Editing a nanobody against a Sphingomonas DUF3572 family protein

The target, a DUF3572 family protein from Sphingomonas: MPVTTPTDAVSLGLIALATAVSDERRARRFLNLTGIGTEELRARAADPAILAALIRFLEAFEPDLVEVAGEIGVKPDELVAARRALEEAEQQ

The starting nanobody, numbered sequentially like the target: EVQLVESGGGLVQPGGSLRLSCTTSTSISDFILLGWYRQAPGKQRELVASITLNGSTLYADSMKGRFTISRDNARNTVFLEMNNLTTEDTAVYYCNAKSWSSEGVVDSYWGQGTQVTVSS

Co-folded model of the target and the binder:
């Protein structure tokens, strides 16, 4: 079993972000819920806080979590594990 | 305009191998994510493999160990090496690229697909 590091979690988080926000309606809901603008998202896309917020947004709507996980070829539990690792990196 | 052109598909016997190529009309270093998807008749399109601009890769569980995604930035090309093919791998394979959008958040681009047929 591979050990998930913060770098691995950032990579998976970036893939999840790009996949999730390719759906325009989901992207708009995410930005509206978080108050993040598109320019801030681009500037901070690799920021653990942003990536964790994205995955939490997916966790809040299980169908979205399952759909995005399936699109990128991982189990939903792997996204949840990545979110936990991202939040740990955020705490420093 | 971004264009993606797939090649390398064809007919192969079970156990065989193929290498798919996808050439982009712009620098592939401009994309945050590149990937291969496939769609078999009567099935939904599914991810095969993806690769980030920094080289991190992800594979669908059923593809692990048999398929390899890679990129050659100098040739603006992403590859999918497929080994130990079975009839279950018969599908149209599509290249996908995602970039930051000037109008939305992320733009997604698709190629026209290349047919892979695995048959005795």
């Amino acid at each position: 079993m591979p050990v998930t590091t913060p770098t691995d979690a950032v990579s998976l988080g970036l893939i999840a972000l790009a996949t999730a926000v390719s759906d325009e309606r989901r992207a708009r809901r995410f930005l509206n819920l978080t108050g993040i603008g598109t320019e801030e998202l681009r500037a901070r896309a690799a920021d653990p806080a942003i990536l964790a917020a994205l995955i939490r947004f997916l966790e809040a709507f299980e169908p979205d979590l399952v759909e995005v996980a399936g699109e990128i070829g991982v189990k939903p539990d792997e996204l949840v594990a990545a979110r936990r690792a991202l939040e740990e990196a955020e705490q420093q | 305009e971004v264009q993606l052109v797939e090649s390398g598909g064809g007919l192969v016997q079970p156990g065989g191998s193929l290498r798919l190529s996808c050439t982009t009309s712009t620098s592939i270093s401009d994309f945050i994510l590149l990937g291969w998807y496939r769609q078999a008749p009567g099935k939904q399109r599914e991810l095969v493999a993806s690769i980030t601009l920094n080289g991190s890769t992800l594979y669908a569980d059923s593809m692990k160990g048999r398929f390899t995604i890679s990129r050659d930035n100098a040739r603006n090309t992403v590859f999918l090496e497929m080994n130990n093919l079975t009839t279950e791998d018969t599908a149209v394979y599509y290249c996908n690229a995602k970039s930051w959008s000037s109008e939305g958040v992320v733009d997604s681009y698709w190629g026209q697909g290349t047919q892979v047929t695995v048959s005795s």

Every structure and binding outcome here is an in silico prediction, drawn from a model's assessment of the interface and not from measurement.

The first design made S101A and V105L in the binder's CDR3. S101 had hydrogen-bonded through the backbone to target R42, and V105 had rested on target V21 and A27. Predicted binding stayed level, so the starting nanobody remained the reference. Alanine kept the bond, and leucine reached on to target T38 and L41 with no net benefit.

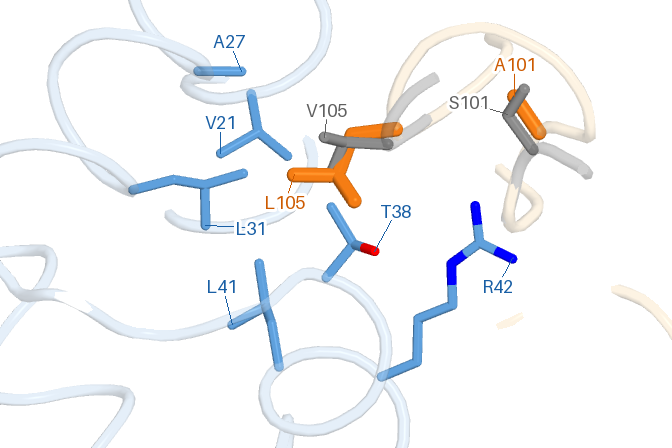
V105L and S101A near target V21, A27, T38, L41 and R42, with old side chains gray, new ones orange and target residues blue. Each close-up shows one of several predicted models, with close polar atoms joined by dashes; a bond that most other predictions lack is treated as absent in the text.

Next came S56G in CDR2 and G104V in CDR3. S56 had hydrogen-bonded to target S11, while G104 had only grazed target T38 and R42. The pair came out ahead in the prediction and became the reference. G56 hardly met S11, but V104 lay against target E24, and binder L33 and V106 gained target A18 and S22, respectively. The nanobody may have seated more closely, though neither edit can be credited alone.

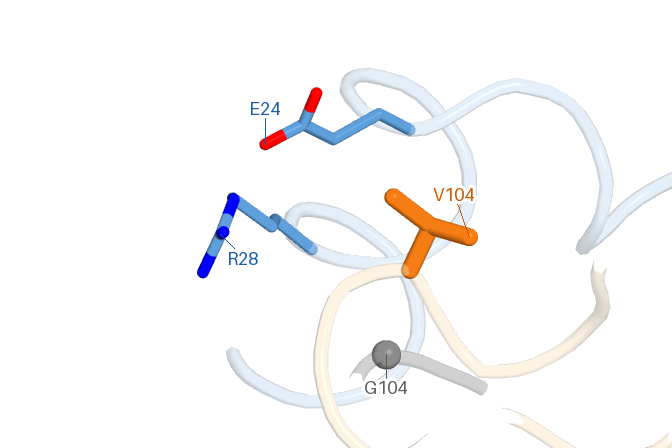
G104V beside target E24 and R28.

T57K and L58I changed neighbors in CDR2. T57 had made no lasting contact, whereas L58 had covered target I15 and V74. This design scored below the reference. K57 found no partner, and I58 kept I15 but lost V74, so either the new charge or the altered packing could have been responsible.

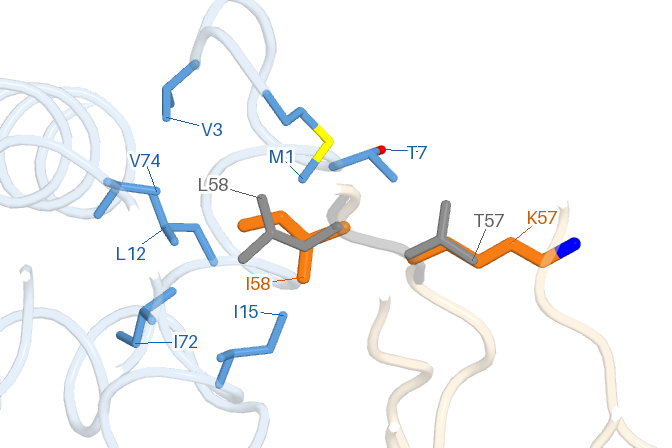
L58I and T57K with target residues including I15, I72 and V74.

S102E replaced a CDR3 serine that had just brushed target R42. The edit was predicted to be neutral and was not kept. Glutamate can pair with arginine, but this one stayed at the fringe of R42.

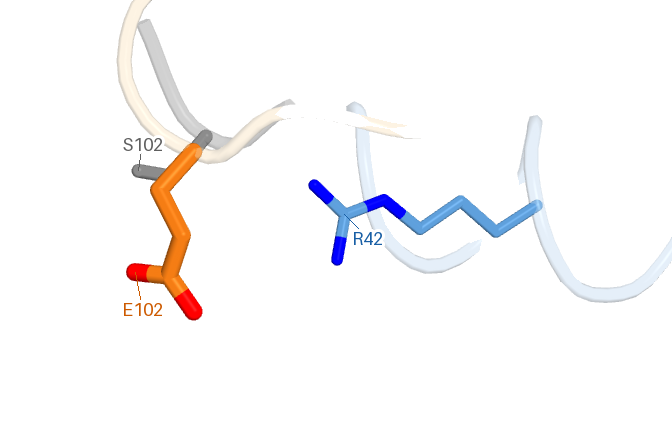
S102E next to target R42.

Another CDR2 design combined N54Q and G56L. N54 had lightly touched target L14 and A46, and G56 had skimmed target S11. Together they were predicted to impair binding. Q54 only brushed L14, while L56 met target V10. Binder S50 picked up target I15, but T52 lost it and L58 lost target V74. The bulkier leucine may have nudged the loop off this hydrophobic patch.

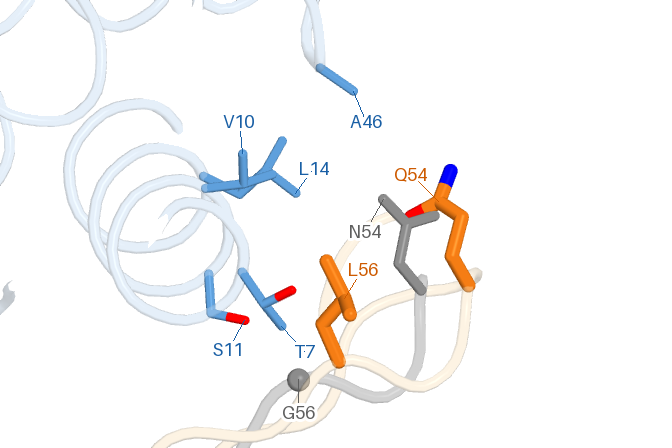
G56L and N54Q near target V10, S11, L14 and A46.

I32Q in CDR1 was paired with V105M. I32 had sat against target A18, and V105 against target V21 and A27. The design fell far behind in the prediction. The nanobody shifted, and although M105 added target L31, T38 and L41, Q32 had no stable contact. Binder L33, T52 and L58 also lost target A18, I15 and V74, respectively. Since a larger residue at 105 had been tolerated earlier, suspicion fell more on placing a polar amide against A18.

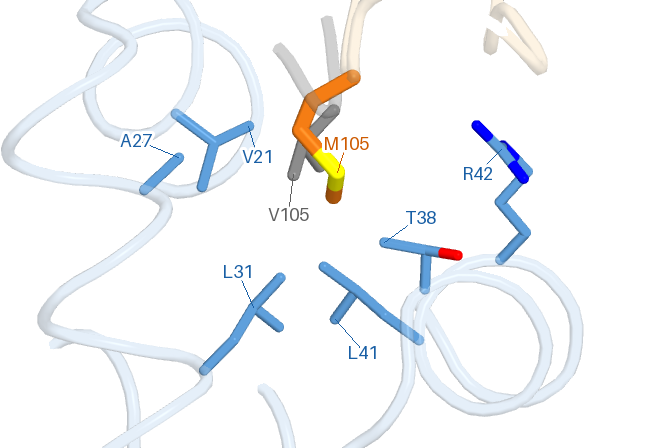
V105M among target V21, A27, L31, T38, L41 and R42.

L58I returned, now with V104T. L58 had contacted target I15 and V74, and V104 target E24. The prediction hardly moved, and the reference stood. I58 traded V74 for target M1, T104 stayed on E24, and binder S101 lost its backbone bond to target R42. That bond seemed dispensable, and the result pointed toward T57K as the earlier liability, unless T104 was compensating here.

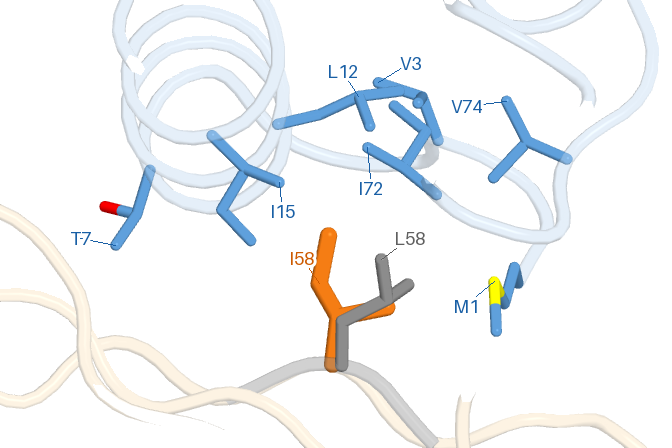
L58I with target residues including M1, I15 and V74.

T57G removed a binder side chain that had no regular partner on the target. It was predicted to diminish binding. G57 made no lasting contact either, while binder T52 gained target S11 and V106 lost target S22. Threonine favors an extended backbone and glycine is flexible, so T57 may have been holding CDR2 in shape.

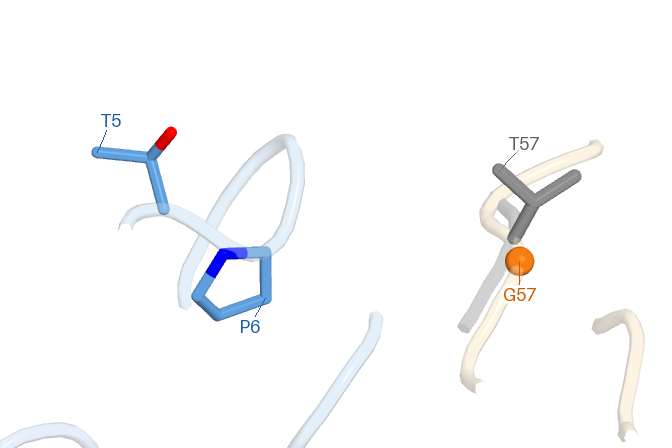
T57G near target T5 and P6.

L33Q and T52P altered two residues facing the same helix. L33 had lain on target I15 and A18, and T52 on target L14 and I15. The design scored below the reference. Q33 kept only I15, while P52 held both contacts and added target S11. Poorer hydrophobic cover of A18 was a plausible cause, as was proline's constraint on the backbone.

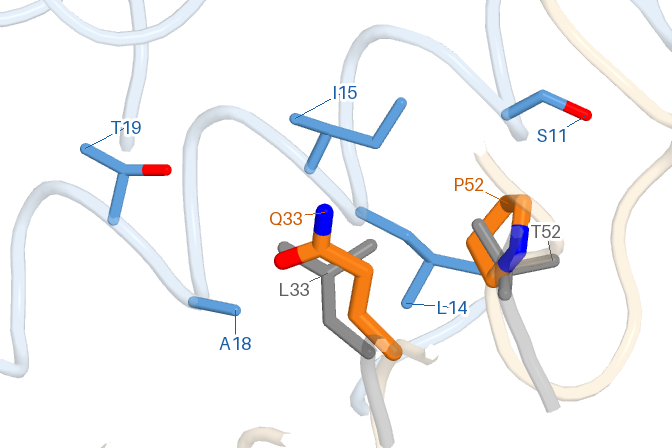
T52P and L33Q facing target S11, L14, I15, A18 and T19.

S101R put a long, positive side chain where serine had made the backbone bond to target R42. The edit was predicted to be deleterious. R101 held no contact and the nanobody shifted: binder W100 lost target A45, V105 left target V21 for E24, and V104 left E24 for target A27 and L31. Bulk or repulsion from R42 probably displaced CDR3, whereas the small alanine had fitted.

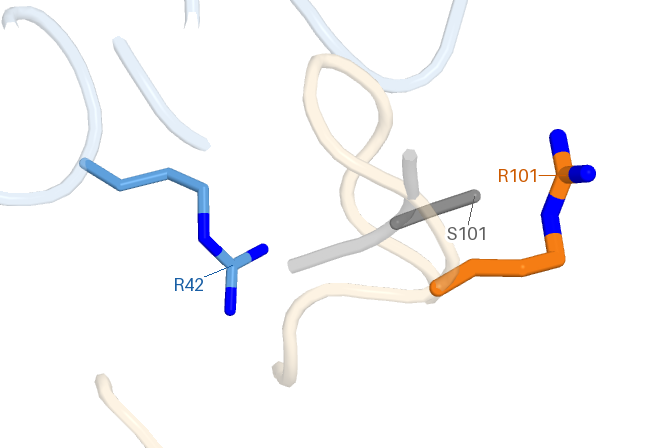
S101R near target R42.

The next design carried L33I and S102Y. L33 had touched target I15 and A18, and S102 had been at the edge of target R42. It came out behind in the prediction. Y102 remained peripheral, I33 kept only I15, and binder I32 and V104 lost target A18 and E24, respectively. Both replacements for L33 had given up A18, suggesting that leucine's shape mattered as well as its hydrophobicity.

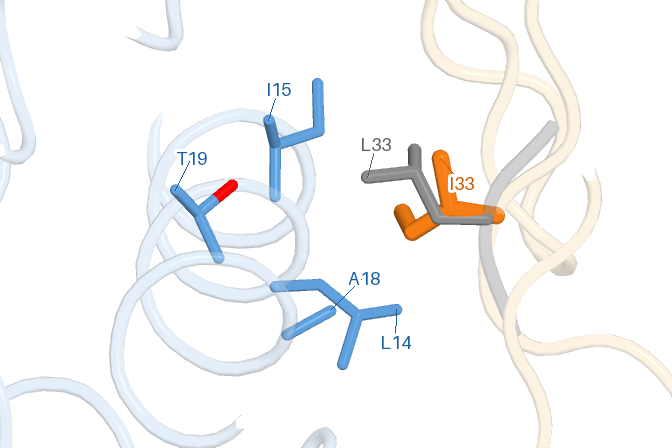
L33I facing target L14, I15, A18 and T19.

T57D was then tried with V106I. T57 had stood clear of the target, while V106 in CDR3 had pressed on target V21 and S22. The combination was predicted to impair binding. D57 stayed unengaged and I106 kept both partners, so the contacts did not explain the drop, though it fitted a structural role for T57.

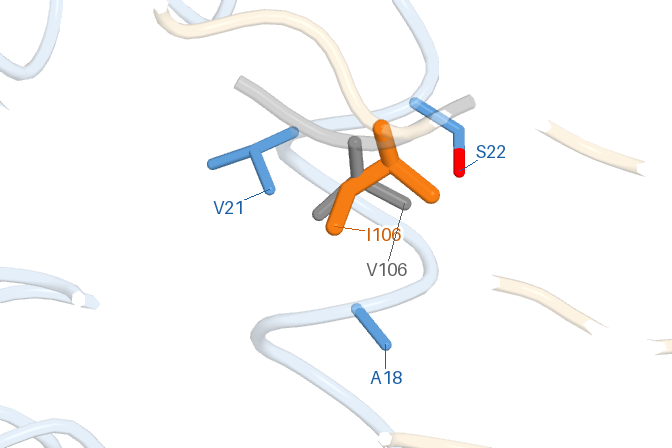
V106I beside target A18, V21 and S22.

T57N and S102R replaced the unpartnered threonine and the serine bordering target R42. This design scored below the reference. The nanobody moved, and N57 and binder E103 made backbone hydrogen bonds to target S11 and R42, respectively, while R102 only grazed R42. Binder L33, T52 and L58 lost their respective contacts with target A18, I15 and V74. The new bonds apparently could not repay the lost packing.

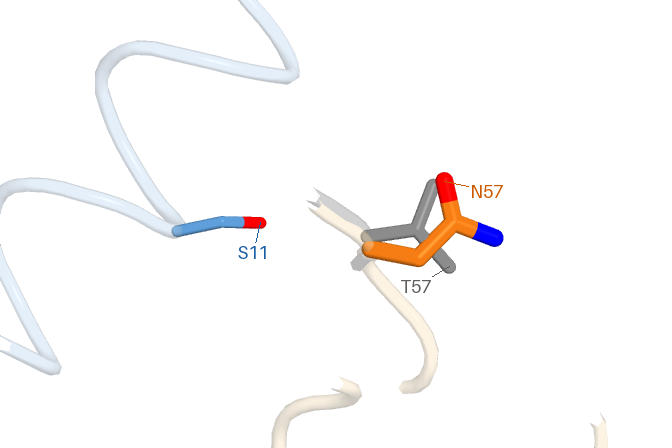
T57N near target S11, with the old binder laid onto the new pose.

G56V and V104I enlarged two binder residues. G56 had scarcely reached target S11, and V104 had leaned on target E24. Predicted binding diminished sharply. V56 met S11 and I104 kept E24, but the nanobody shifted, pulling I32 and L33 off target A18 and T52 off target I15. Like the leucine design, this hinted that position 56 had little room, although I104 may have contributed.

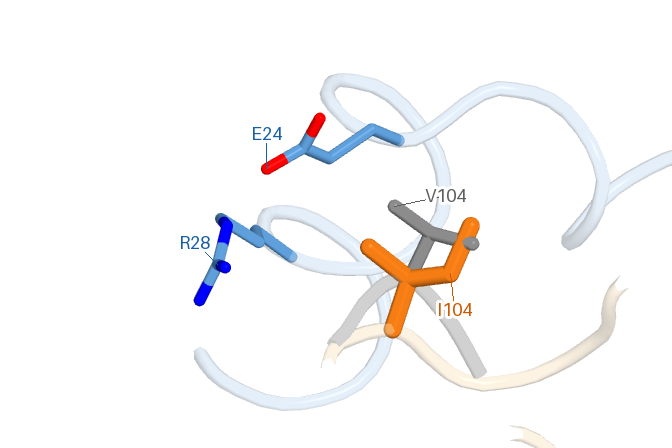
V104I beside target E24 and R28.

L53V shortened a CDR2 residue that had made no consistent contact. It was predicted to boost binding, and the design became the reference. V53 touched target L14 only lightly, but framework L47 gained target G73, and binder V106 formed a backbone-to-backbone hydrogen bond with target V21. The benefit was probably indirect, with the smaller side chain letting the nanobody settle.

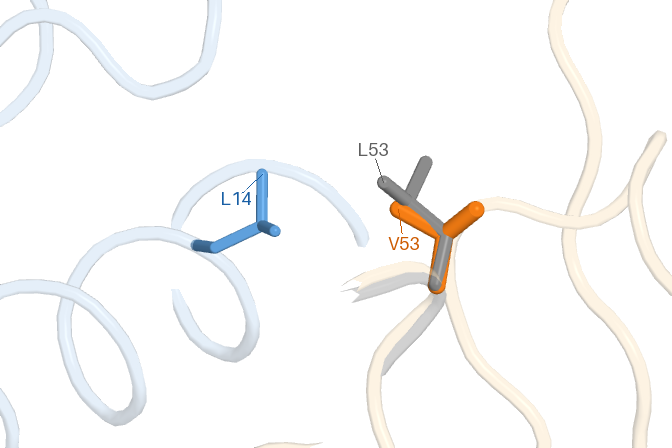
L53V near target L14.

S99G and V104T were made together in CDR3. S99 had lacked a steady partner, and V104 had rested on target E24. The pair came out ahead in the prediction and was kept. G99 remained out of contact, T104 stayed on E24, and the backbone bond from binder V106 to target V21 disappeared, so the contacts offered no explanation. Glycine may have eased the loop's shape, and threonine's hydroxyl may have suited the acidic neighbor, though V104T had brought no gain alongside L58I.

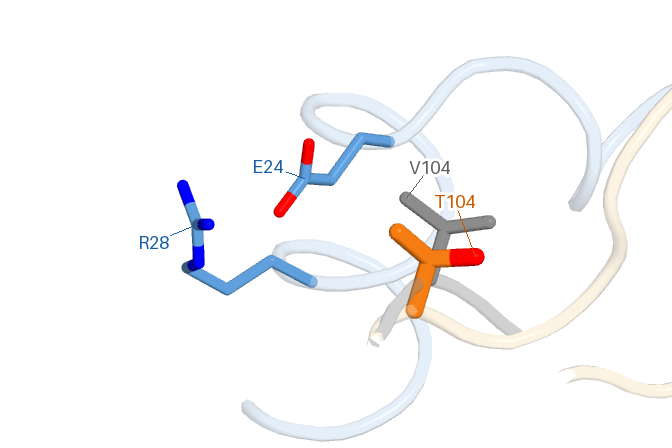
V104T beside target E24 and R28.

That design was the best overall, carrying L53V, S56G, S99G and G104T relative to the start. It scored far above the starting nanobody in predicted binding, with a confidently modelled interface.

Its sequence: EVQLVESGGGLVQPGGSLRLSCTTSTSISDFILLGWYRQAPGKQRELVASITVNGGTLYADSMKGRFTISRDNARNTVFLEMNNLTTEDTAVYYCNAKGWSSETVVDSYWGQGTQVTVSS

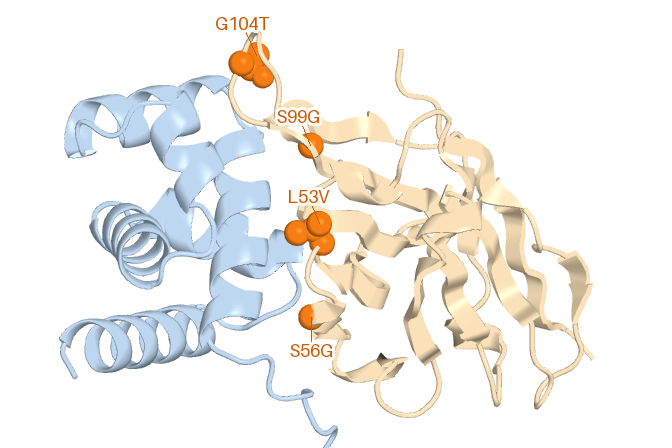
The final complex, with the target pale blue, the binder pale orange and side chains that differ from the start as orange spheres.

On this target, the predictions favor close, largely hydrophobic packing against L14, I15, A18 and V21. Binder I32, L33, T52 and L58 cover the first three, with leucine apparently the best fit tried at 33, and compact V105 and V106 cover V21. Around that core, the binder's large aromatic W100 lies on target L41, R42 and A45, and its long K98 on target A18, T19 and S22. In the framework, Y37 hydrogen-bonds to the backbone of target E71 and L47 meets target I72 and G73, although these four binder residues were never varied.

At the binder's edges, the predictions favor valine at 53, glycine at 56 and 99, threonine at 57, a small residue at 101, and threonine or valine at 104 against target E24. They disfavor arginine at 101 and glycine at 57 and, less certainly because those edits came in pairs, other replacements at 57, bulk at 56 or 102, and glutamine at 32 or 33. Above all, they argue against buying new peripheral contacts at the cost of packing on target I15 and A18.